Side-chain choices for a minibinder against Enterococcus shikimate kinase

The target is shikimate kinase from Enterococcus, the enzyme that phosphorylates shikimate on the way to the aromatic amino acids. The site spans several helices and neighbouring loops, and offers a mix of hydrophobic side chains, charged groups and exposed backbone.

Target sequence: MDSIVLIGFMGAGKTTISKELASTIDYHRVDMDDVLVERIGPINRYFEEHGEASFRQHETKLLKEAVEQSSVIATGGGVILQKENQNVLANKMVIYLKADPEVLIERIRNDKQNIRPNAANKNDGEIKKLFFSREKLYEKLAKVTVDTSYKTPQEIVQEILEKVGL

The binder is a 70-residue minibinder with three helices, and it starts as: SPLTEEEEAGKKALDDFLSDKVVPSLVNSPGDSEEMEKLLKEFLQMLKTLPLPKKVKEEHFDRFVFLFRA

This is the structural model for those sequences.
Amino acid sequence: MDSIVLIGFMGAGKTTISKELASTIDYHRVDMDDVLVERIGPINRYFEEHGEASFRQHETKLLKEAVEQSSVIATGGGVILQKENQNVLANKMVIYLKADPEVLIERIRNDKQNIRPNAANKNDGEIKKLFFSREKLYEKLAKVTVDTSYKTPQEIVQEILEKVGL
Amino acid sequence: SPLTEEEEAGKKALDDFLSDKVVPSLVNSPGDSEEMEKLLKEFLQMLKTLPLPKKVKEEHFDRFVFLFRA
């Protein structure tokens, strides 16, 4: 039973692709952000009340549990920043979902759950700086890289299946 | 309603902290939980002391967490 772990920046397609891939291969789907909210409540409130280090402990615990199942795991964009998490991922099927930074920004701007158009426009430079700073680490950790910029979810899942050998 | 001059200065201080302190830390010291906790404590103190509307404070804290989790 081998897990498949999706990593990548916010807006790269982890939520959509995890659903489609898990359905296609009959795996459980784990969205780590959703499970964390179920366990510890709204994440912004948790940061305020308990701090970043406590949040990361919950995140690492969940990652360790999730990789022991036949699951497709959608991770938060910052999951790869913790060394302990990198060690957990080192022997797993890790797939980097990448996209052009302009595509990422547009997807973040158009996210109906959190869209504040003026605030998103102010953040473009900050988002690009974070993206470029993380890009090499995503590539280093991944066994497989798939560009999501201009492909349908079905095309992306098919490419994943080919590259993983499923 | 428009922000007062004092409130605009406070908003700018929060904006500058995110761009000049938080983003560089995330870029230069990724995964440094001690540094992030220090920045979080400082940002929360700014939110407590600055004379800003609650909505502006909430939006800036949401931006802080977004940068960490993006």

All structures and changes in binding described here are computed predictions, and none has been measured. Each candidate is compared with the template, meaning the best design so far, and substitutions are always in the binder.

1. M36→L puts a branched side chain in helix 2, where the methionine rests against target E52. It probably makes no difference to predicted binding. Leucine lies against E52 too, although binder E37 stops packing on that residue. Two aliphatic side chains of similar size seem to do the same job here, and the template keeps M36.

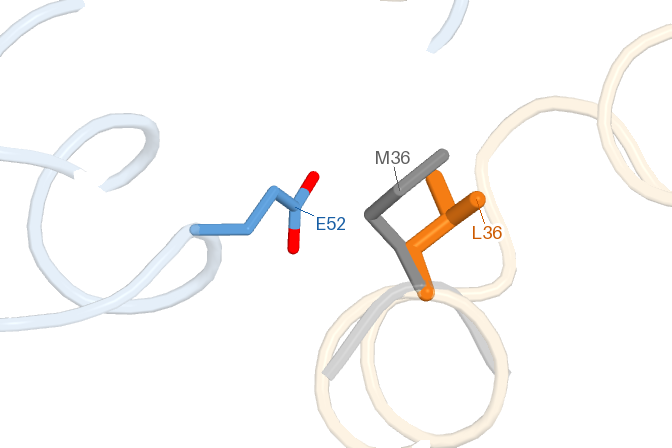
M36→L beside target E52, with the old side chain in gray, the new one in orange and the target in blue. Throughout, dashed lines are the polar contacts of just the one model drawn; a bond that most other predictions lack is treated as absent in the text.

2. E37→H/F61→A/V65→I/R69→L changes helices 2 and 3 together. Binder E37 hydrogen-bonds to the backbone of target E52 and A53, while F61 and V65 between them cover target N44, F47 and E48. Binder R69 forms a salt bridge with target D33 and lies along I43, F47 and F55. Adding these substitutions is expected to make binding far weaker. H37 and A61 have no steady contacts, whereas I65 keeps the valine's partners. L69 retains some packing and the backbone bond to target G77, but cannot pair with D33. Several anchors go at once, so the cost cannot be assigned to any one substitution, and none is kept.

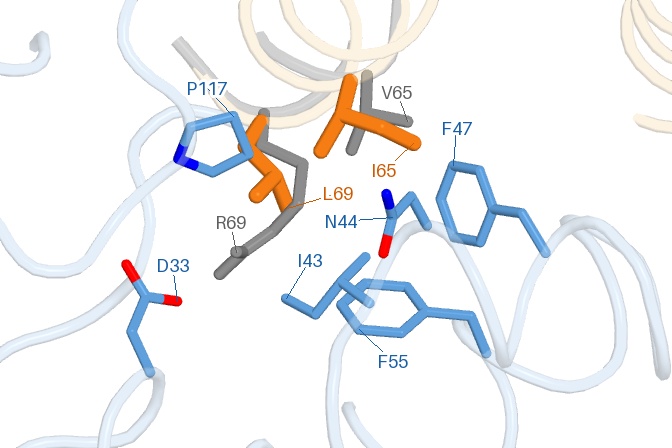
R69→L and V65→I with target D33, I43, N44, F47 and F55.

3. L18→F places an aromatic ring in helix 1, where the leucine only grazes target E126. All told, this variant is predicted to bind much like the template. Phenylalanine makes the same glancing contact, which suggests that the position is too peripheral for the extra bulk to count. L18 stays.

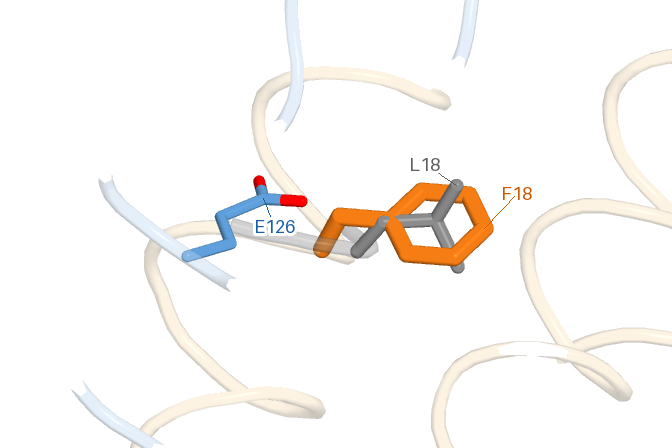
L18→F near target E126.

4. M36→Y replaces the methionine lying against target E52 with a polar aromatic residue. The model says this strengthens the interface. Tyrosine also packs against E52, and binder E37 gives up its own packing there, just as it does with leucine at position 36. The contacts alone therefore do not explain the gain, though a broad, rigid ring may cover the glutamate better than either aliphatic side chain. Y36 goes into the template.

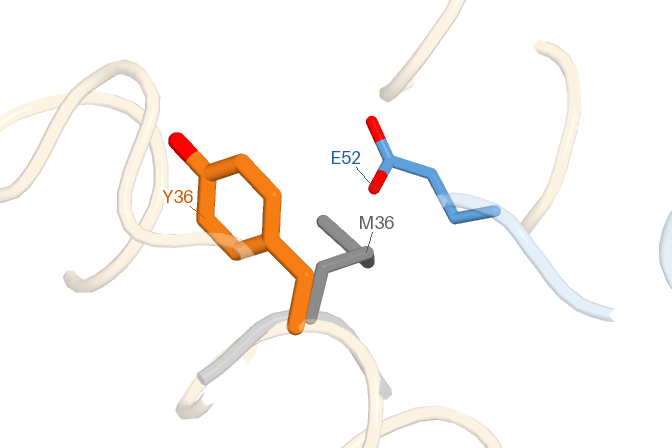
M36→Y beside target E52.

5. R63→E reverses a charge in helix 3, where the arginine forms a salt bridge with target E126. With it in place, predicted binding is about the same as for the template. The glutamate finds other partners, pairing with target R116 and hydrogen-bonding to N123. Because the target has both charges within reach, one salt bridge plausibly makes up for the other. The template retains R63.

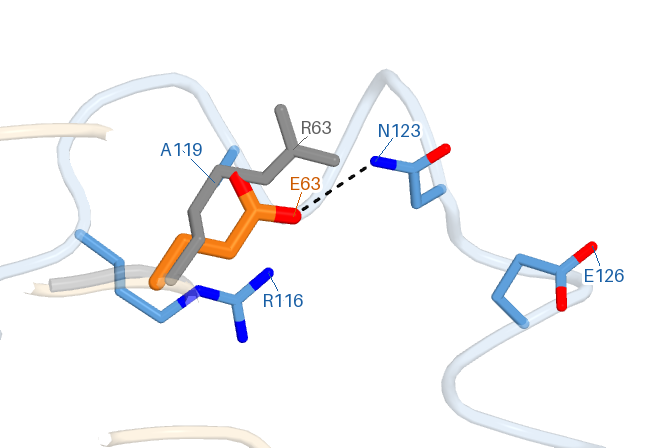
R63→E among target R116, A119, N123 and E126.

6. E37→H is now made alone. The glutamate sits against target G51 and A53 and hydrogen-bonds to the backbone of E52 and A53, while lying close to E52's negative charge. The substitution is predicted to impair binding. Histidine makes no lasting contact with the target. E52 and A53 begin a target helix, where free backbone NH groups suit a carboxylate, and losing those bonds likely costs more than relief from charge repulsion returns. The template is unchanged.

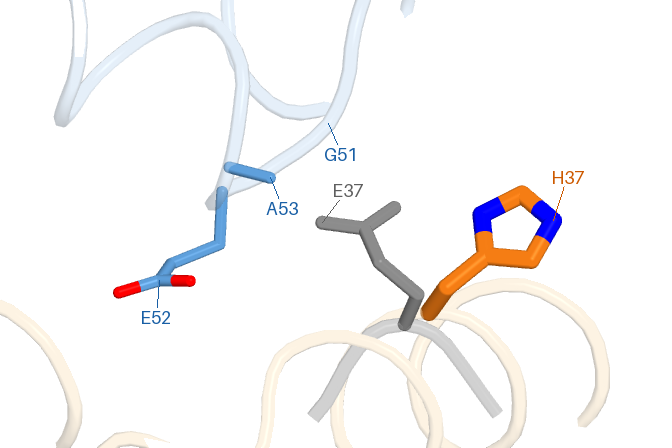
E37→H with target G51, E52 and A53.

7. E37→Y puts a larger ring with a hydroxyl in place of the same glutamate, the one bonded to the backbone of target E52 and A53. Adding it to the binder is expected to make binding weaker. Tyrosine does not settle on the target either. Nearby contacts shift, with binder L44 reaching target E48 while binder L40 and F61 lose target G51 and F47, respectively. A bulky neutral ring appears to be a poor stand-in for the carboxylate, and the candidate is dropped.

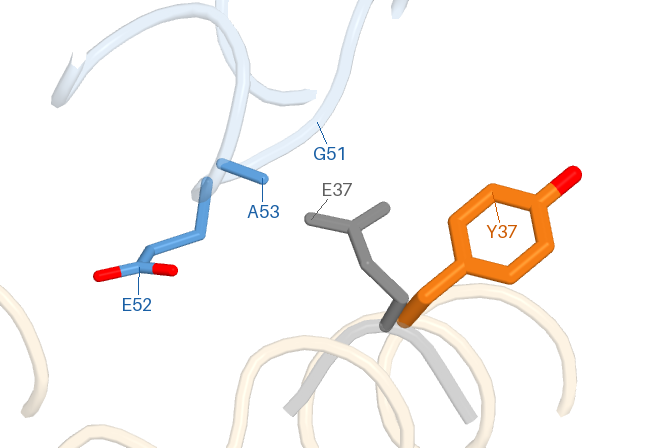
E37→Y with target G51, E52 and A53.

8. S19→R/F61→Y/V65→H/R69→H alters helices 1 and 3. Binder S19 just brushes target E126, F61 and V65 both lie on target N44 and F47, and R69 pairs with target D33 while resting on I43 and F47. All told, this variant is predicted to bind far more weakly. The model cannot place it reliably on the target, so there are no new contacts to interpret. Losing the salt bridge and putting polar groups against F47 are plausible causes, but the effects cannot be separated. Nothing carries forward.

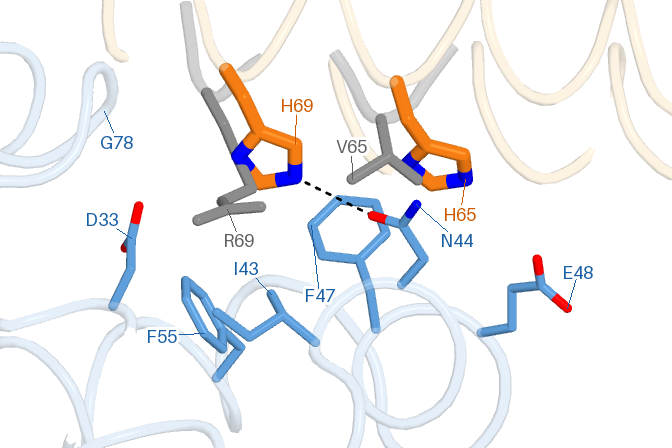
R69→H and V65→H with target D33, I43, N44, F47, E48, F55 and G78.

9. E37→D shortens the side chain by one methylene and keeps its charge. In the template, the glutamate holds the backbone of target E52 and A53, with E52's own carboxylate nearby. The model says the substitution strengthens the interface. Aspartate keeps those backbone bonds and packs against G51 and E52, without the close approach of like charges. Binder S33 also gains hydrogen bonds to target E52 and Q82 and touches A53. The shorter acid likely preserves what histidine and tyrosine lose, while easing repulsion and letting helix 2 seat better. D37 joins Y36 in the template.

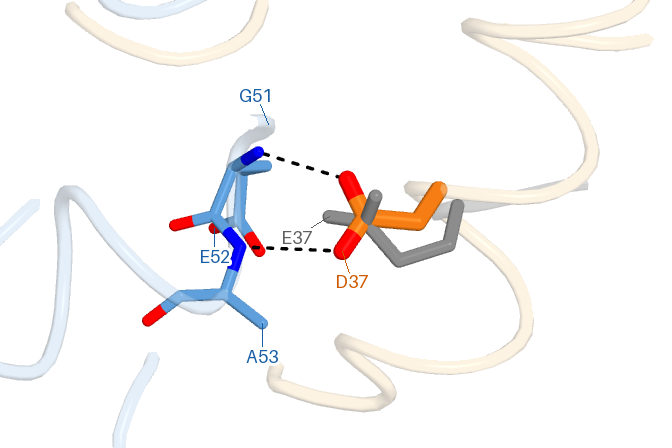
E37→D with target G51, E52 and A53.

10. F66→M exchanges a ring for a flexible chain in helix 3, where the phenylalanine contacts the hydrophobic target residues M10, I108 and I127. With it in place, binding is expected to be about the same as for the template. Methionine keeps M10 but trades the isoleucines for target A120 and N123, and binder R63, L67 and A70 pick up additional packing. The gains and losses seem to balance, so the template stays as it is.

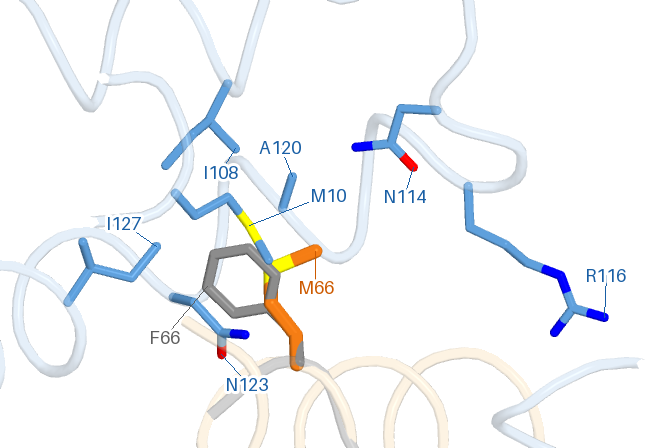
F66→M among target M10, I108, A120, N123 and I127.

11. E5→P/R63→Y/F64→L/F66→M combines a change early in helix 1 with three in helix 3. Binder E5 and F64 have no steady target contacts. Binder R63 hydrogen-bonds to target N123 and pairs with E126, and binder F66 lies against target M10, I108 and I127. The combination is predicted to improve binding. Y63 rests on target P117 and N123 and hydrogen-bonds to N123 and E126, M66 contacts target M10 and I127, and P5 and L64 stay off the interface. In helix 1, D15 gains a backbone hydrogen bond and D16 a salt bridge, both to target K122. Tyrosine's mix of ring packing and hydrogen bonding is an appealing explanation, since F66→M alone is neutral, but indirect effects of P5 or L64, or cooperation among the substitutions, could matter as much. All four enter the template.

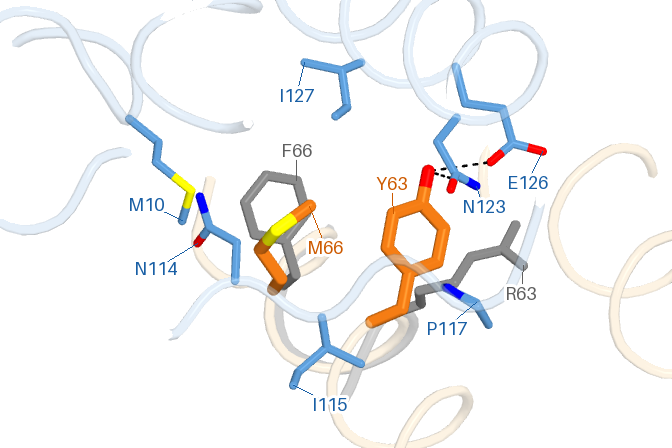
R63→Y and F66→M with target M10, P117, N123, E126 and I127.

12. Y36→H/D62→Y/R69→W/A70→I changes four interface residues. Binder Y36 covers target E52, and binder D62 hydrogen-bonds to target N44. At the binder's C-terminus, R69 pairs with target D33 and makes backbone bonds to G77 and G78, while A70 touches target F9 and bonds to the backbone of M10. Adding this set is expected to make binding weaker. H36 still engages E52, Y62 leans on N44 without the hydrogen bond, and I70 reaches further, to target I127, L130 and R134. W69 hydrogen-bonds to D33, but the salt bridge is gone, as are the backbone bonds to G77, G78 and M10. The larger side chains may pull the terminus off those loops, at a cost the added packing does not repay. No single cause is isolated, and the set is discarded.

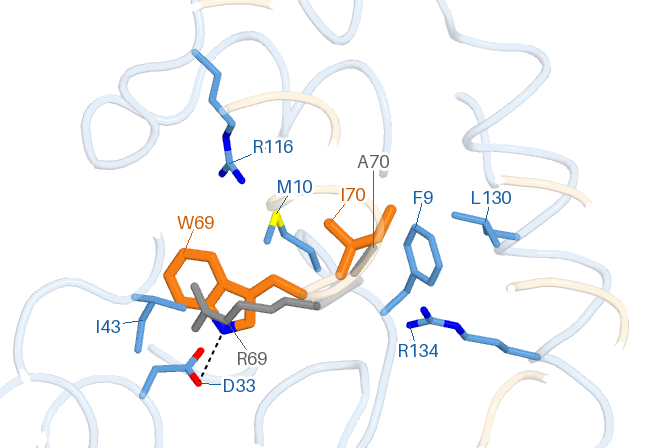
R69→W and A70→I with target F9, M10, D33, I43, L130 and R134.

13. D62→I puts a hydrophobic residue where the aspartate hydrogen-bonds to target N44. All told, the variant is expected to bind no differently. Isoleucine hardly reaches N44, so that hydrogen bond seems to contribute little, perhaps because water serves the asparagine about as well. The template keeps D62.

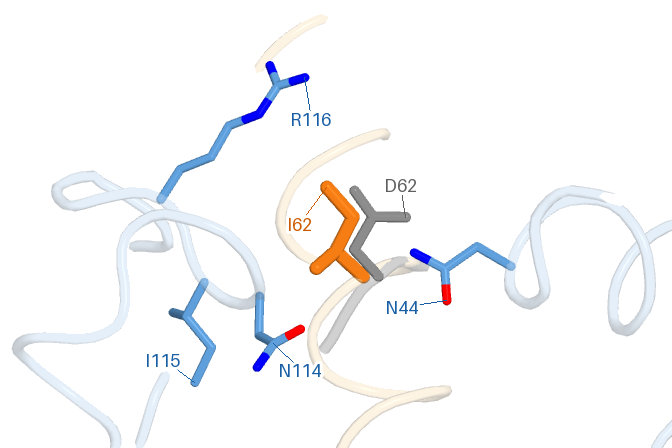
D62→I with target N44, N114, I115 and R116.

14. D15→E lengthens an acid in helix 1 that hydrogen-bonds to target N118 and makes a backbone bond to K122. The model says this leaves the interface about as strong as before. Glutamate keeps the K122 bond and loses the one to N118, which suggests that the latter is dispensable. D15 stays.

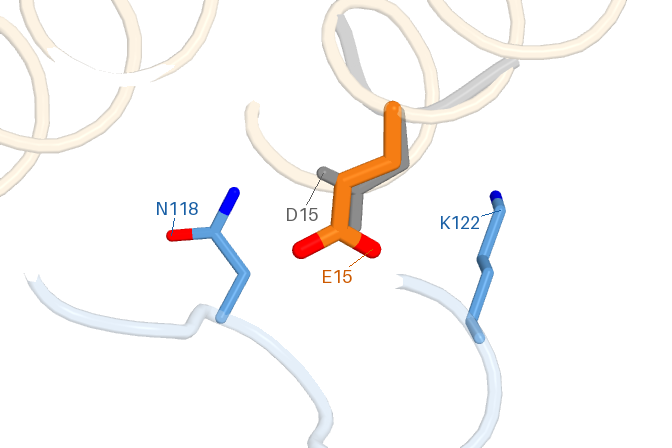
D15→E beside target N118 and K122.

15. V27→Q brings a longer, polar side chain to helix 1, where the valine sits against target K129 and S133. With it in place, modelled binding is about level with the template. Glutamine lies against the same residues. Both have polar ends, so this spot probably has no strict need for a hydrophobic partner. V27 is retained.

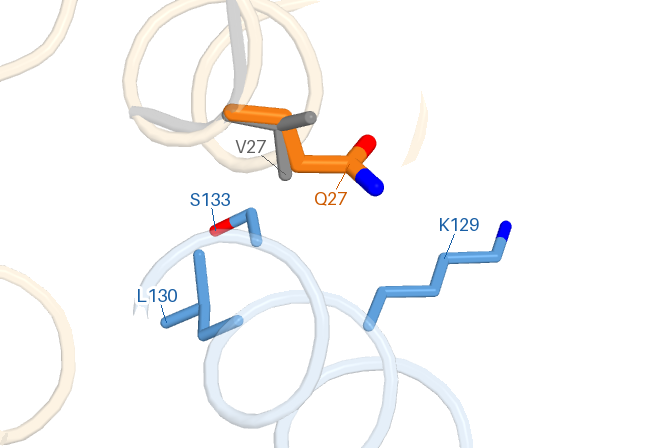
V27→Q with target K129, L130 and S133.

16. V65→K introduces a long, charged side chain in helix 3, where the valine nestles against target N44 and F47. It is predicted to impair binding. Lysine keeps N44 but loses F47, and contacts with target G51, Q82 and K122 drop out elsewhere, although binder A70 gains a backbone bond to target R134. A compact nonpolar group likely suits the F47 ring better, and the distant changes hint at a shift in how the binder sits. The template keeps V65.

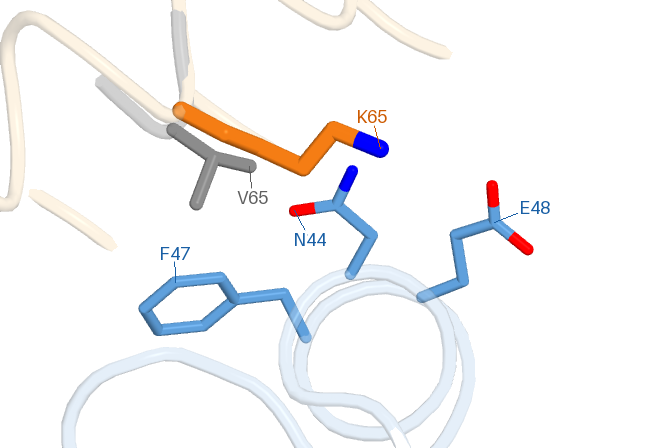
V65→K with target N44, F47 and E48.

The best design overall is candidate 11, which carries E5→P/M36→Y/E37→D/R63→Y/F64→L/F66→M and is predicted to bind far better than the starting design.

Final sequence: SPLTPEEEAGKKALDDFLSDKVVPSLVNSPGDSEEYDKLLKEFLQMLKTLPLPKKVKEEHFDYLVMLFRA

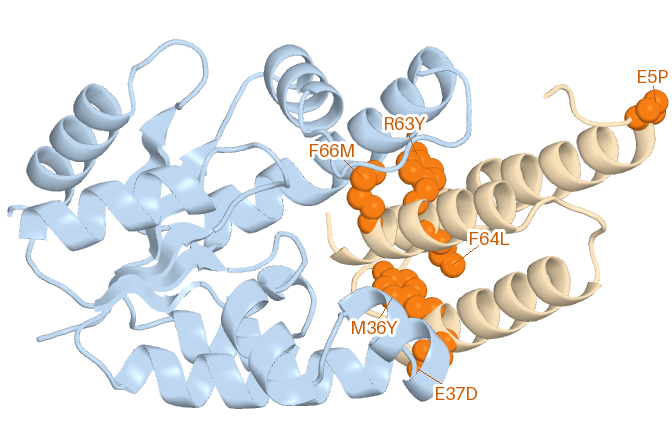
The final complex, with the target in pale blue, the binder in pale orange and the side chains that differ from the start as orange spheres.

The predictions favor a binder that holds this target through helix 2, helix 3 and the C-terminus. The clearest preferences, each supported by single substitutions, are a short acid at binder position 37 for the backbone of target E52 and A53, tyrosine over methionine or leucine at 36, and a compact nonpolar residue at 65 against target F47. Evidence from combined substitutions is less direct. It favors tyrosine at 63 against target P117, N123 and E126, phenylalanine at 61, arginine at 69 for target D33, and a small residue at 70, with the terminal backbone bonded to target M10, G77 and G78.

Binder position 66 accepts either phenylalanine or methionine, and the substitutions tried singly at 15, 18, 27 and 62 leave predicted binding about the same. What the predictions argue against is an aromatic ring at 37, lysine at 65, and combinations that give up R69's salt bridge, even when they add packing elsewhere.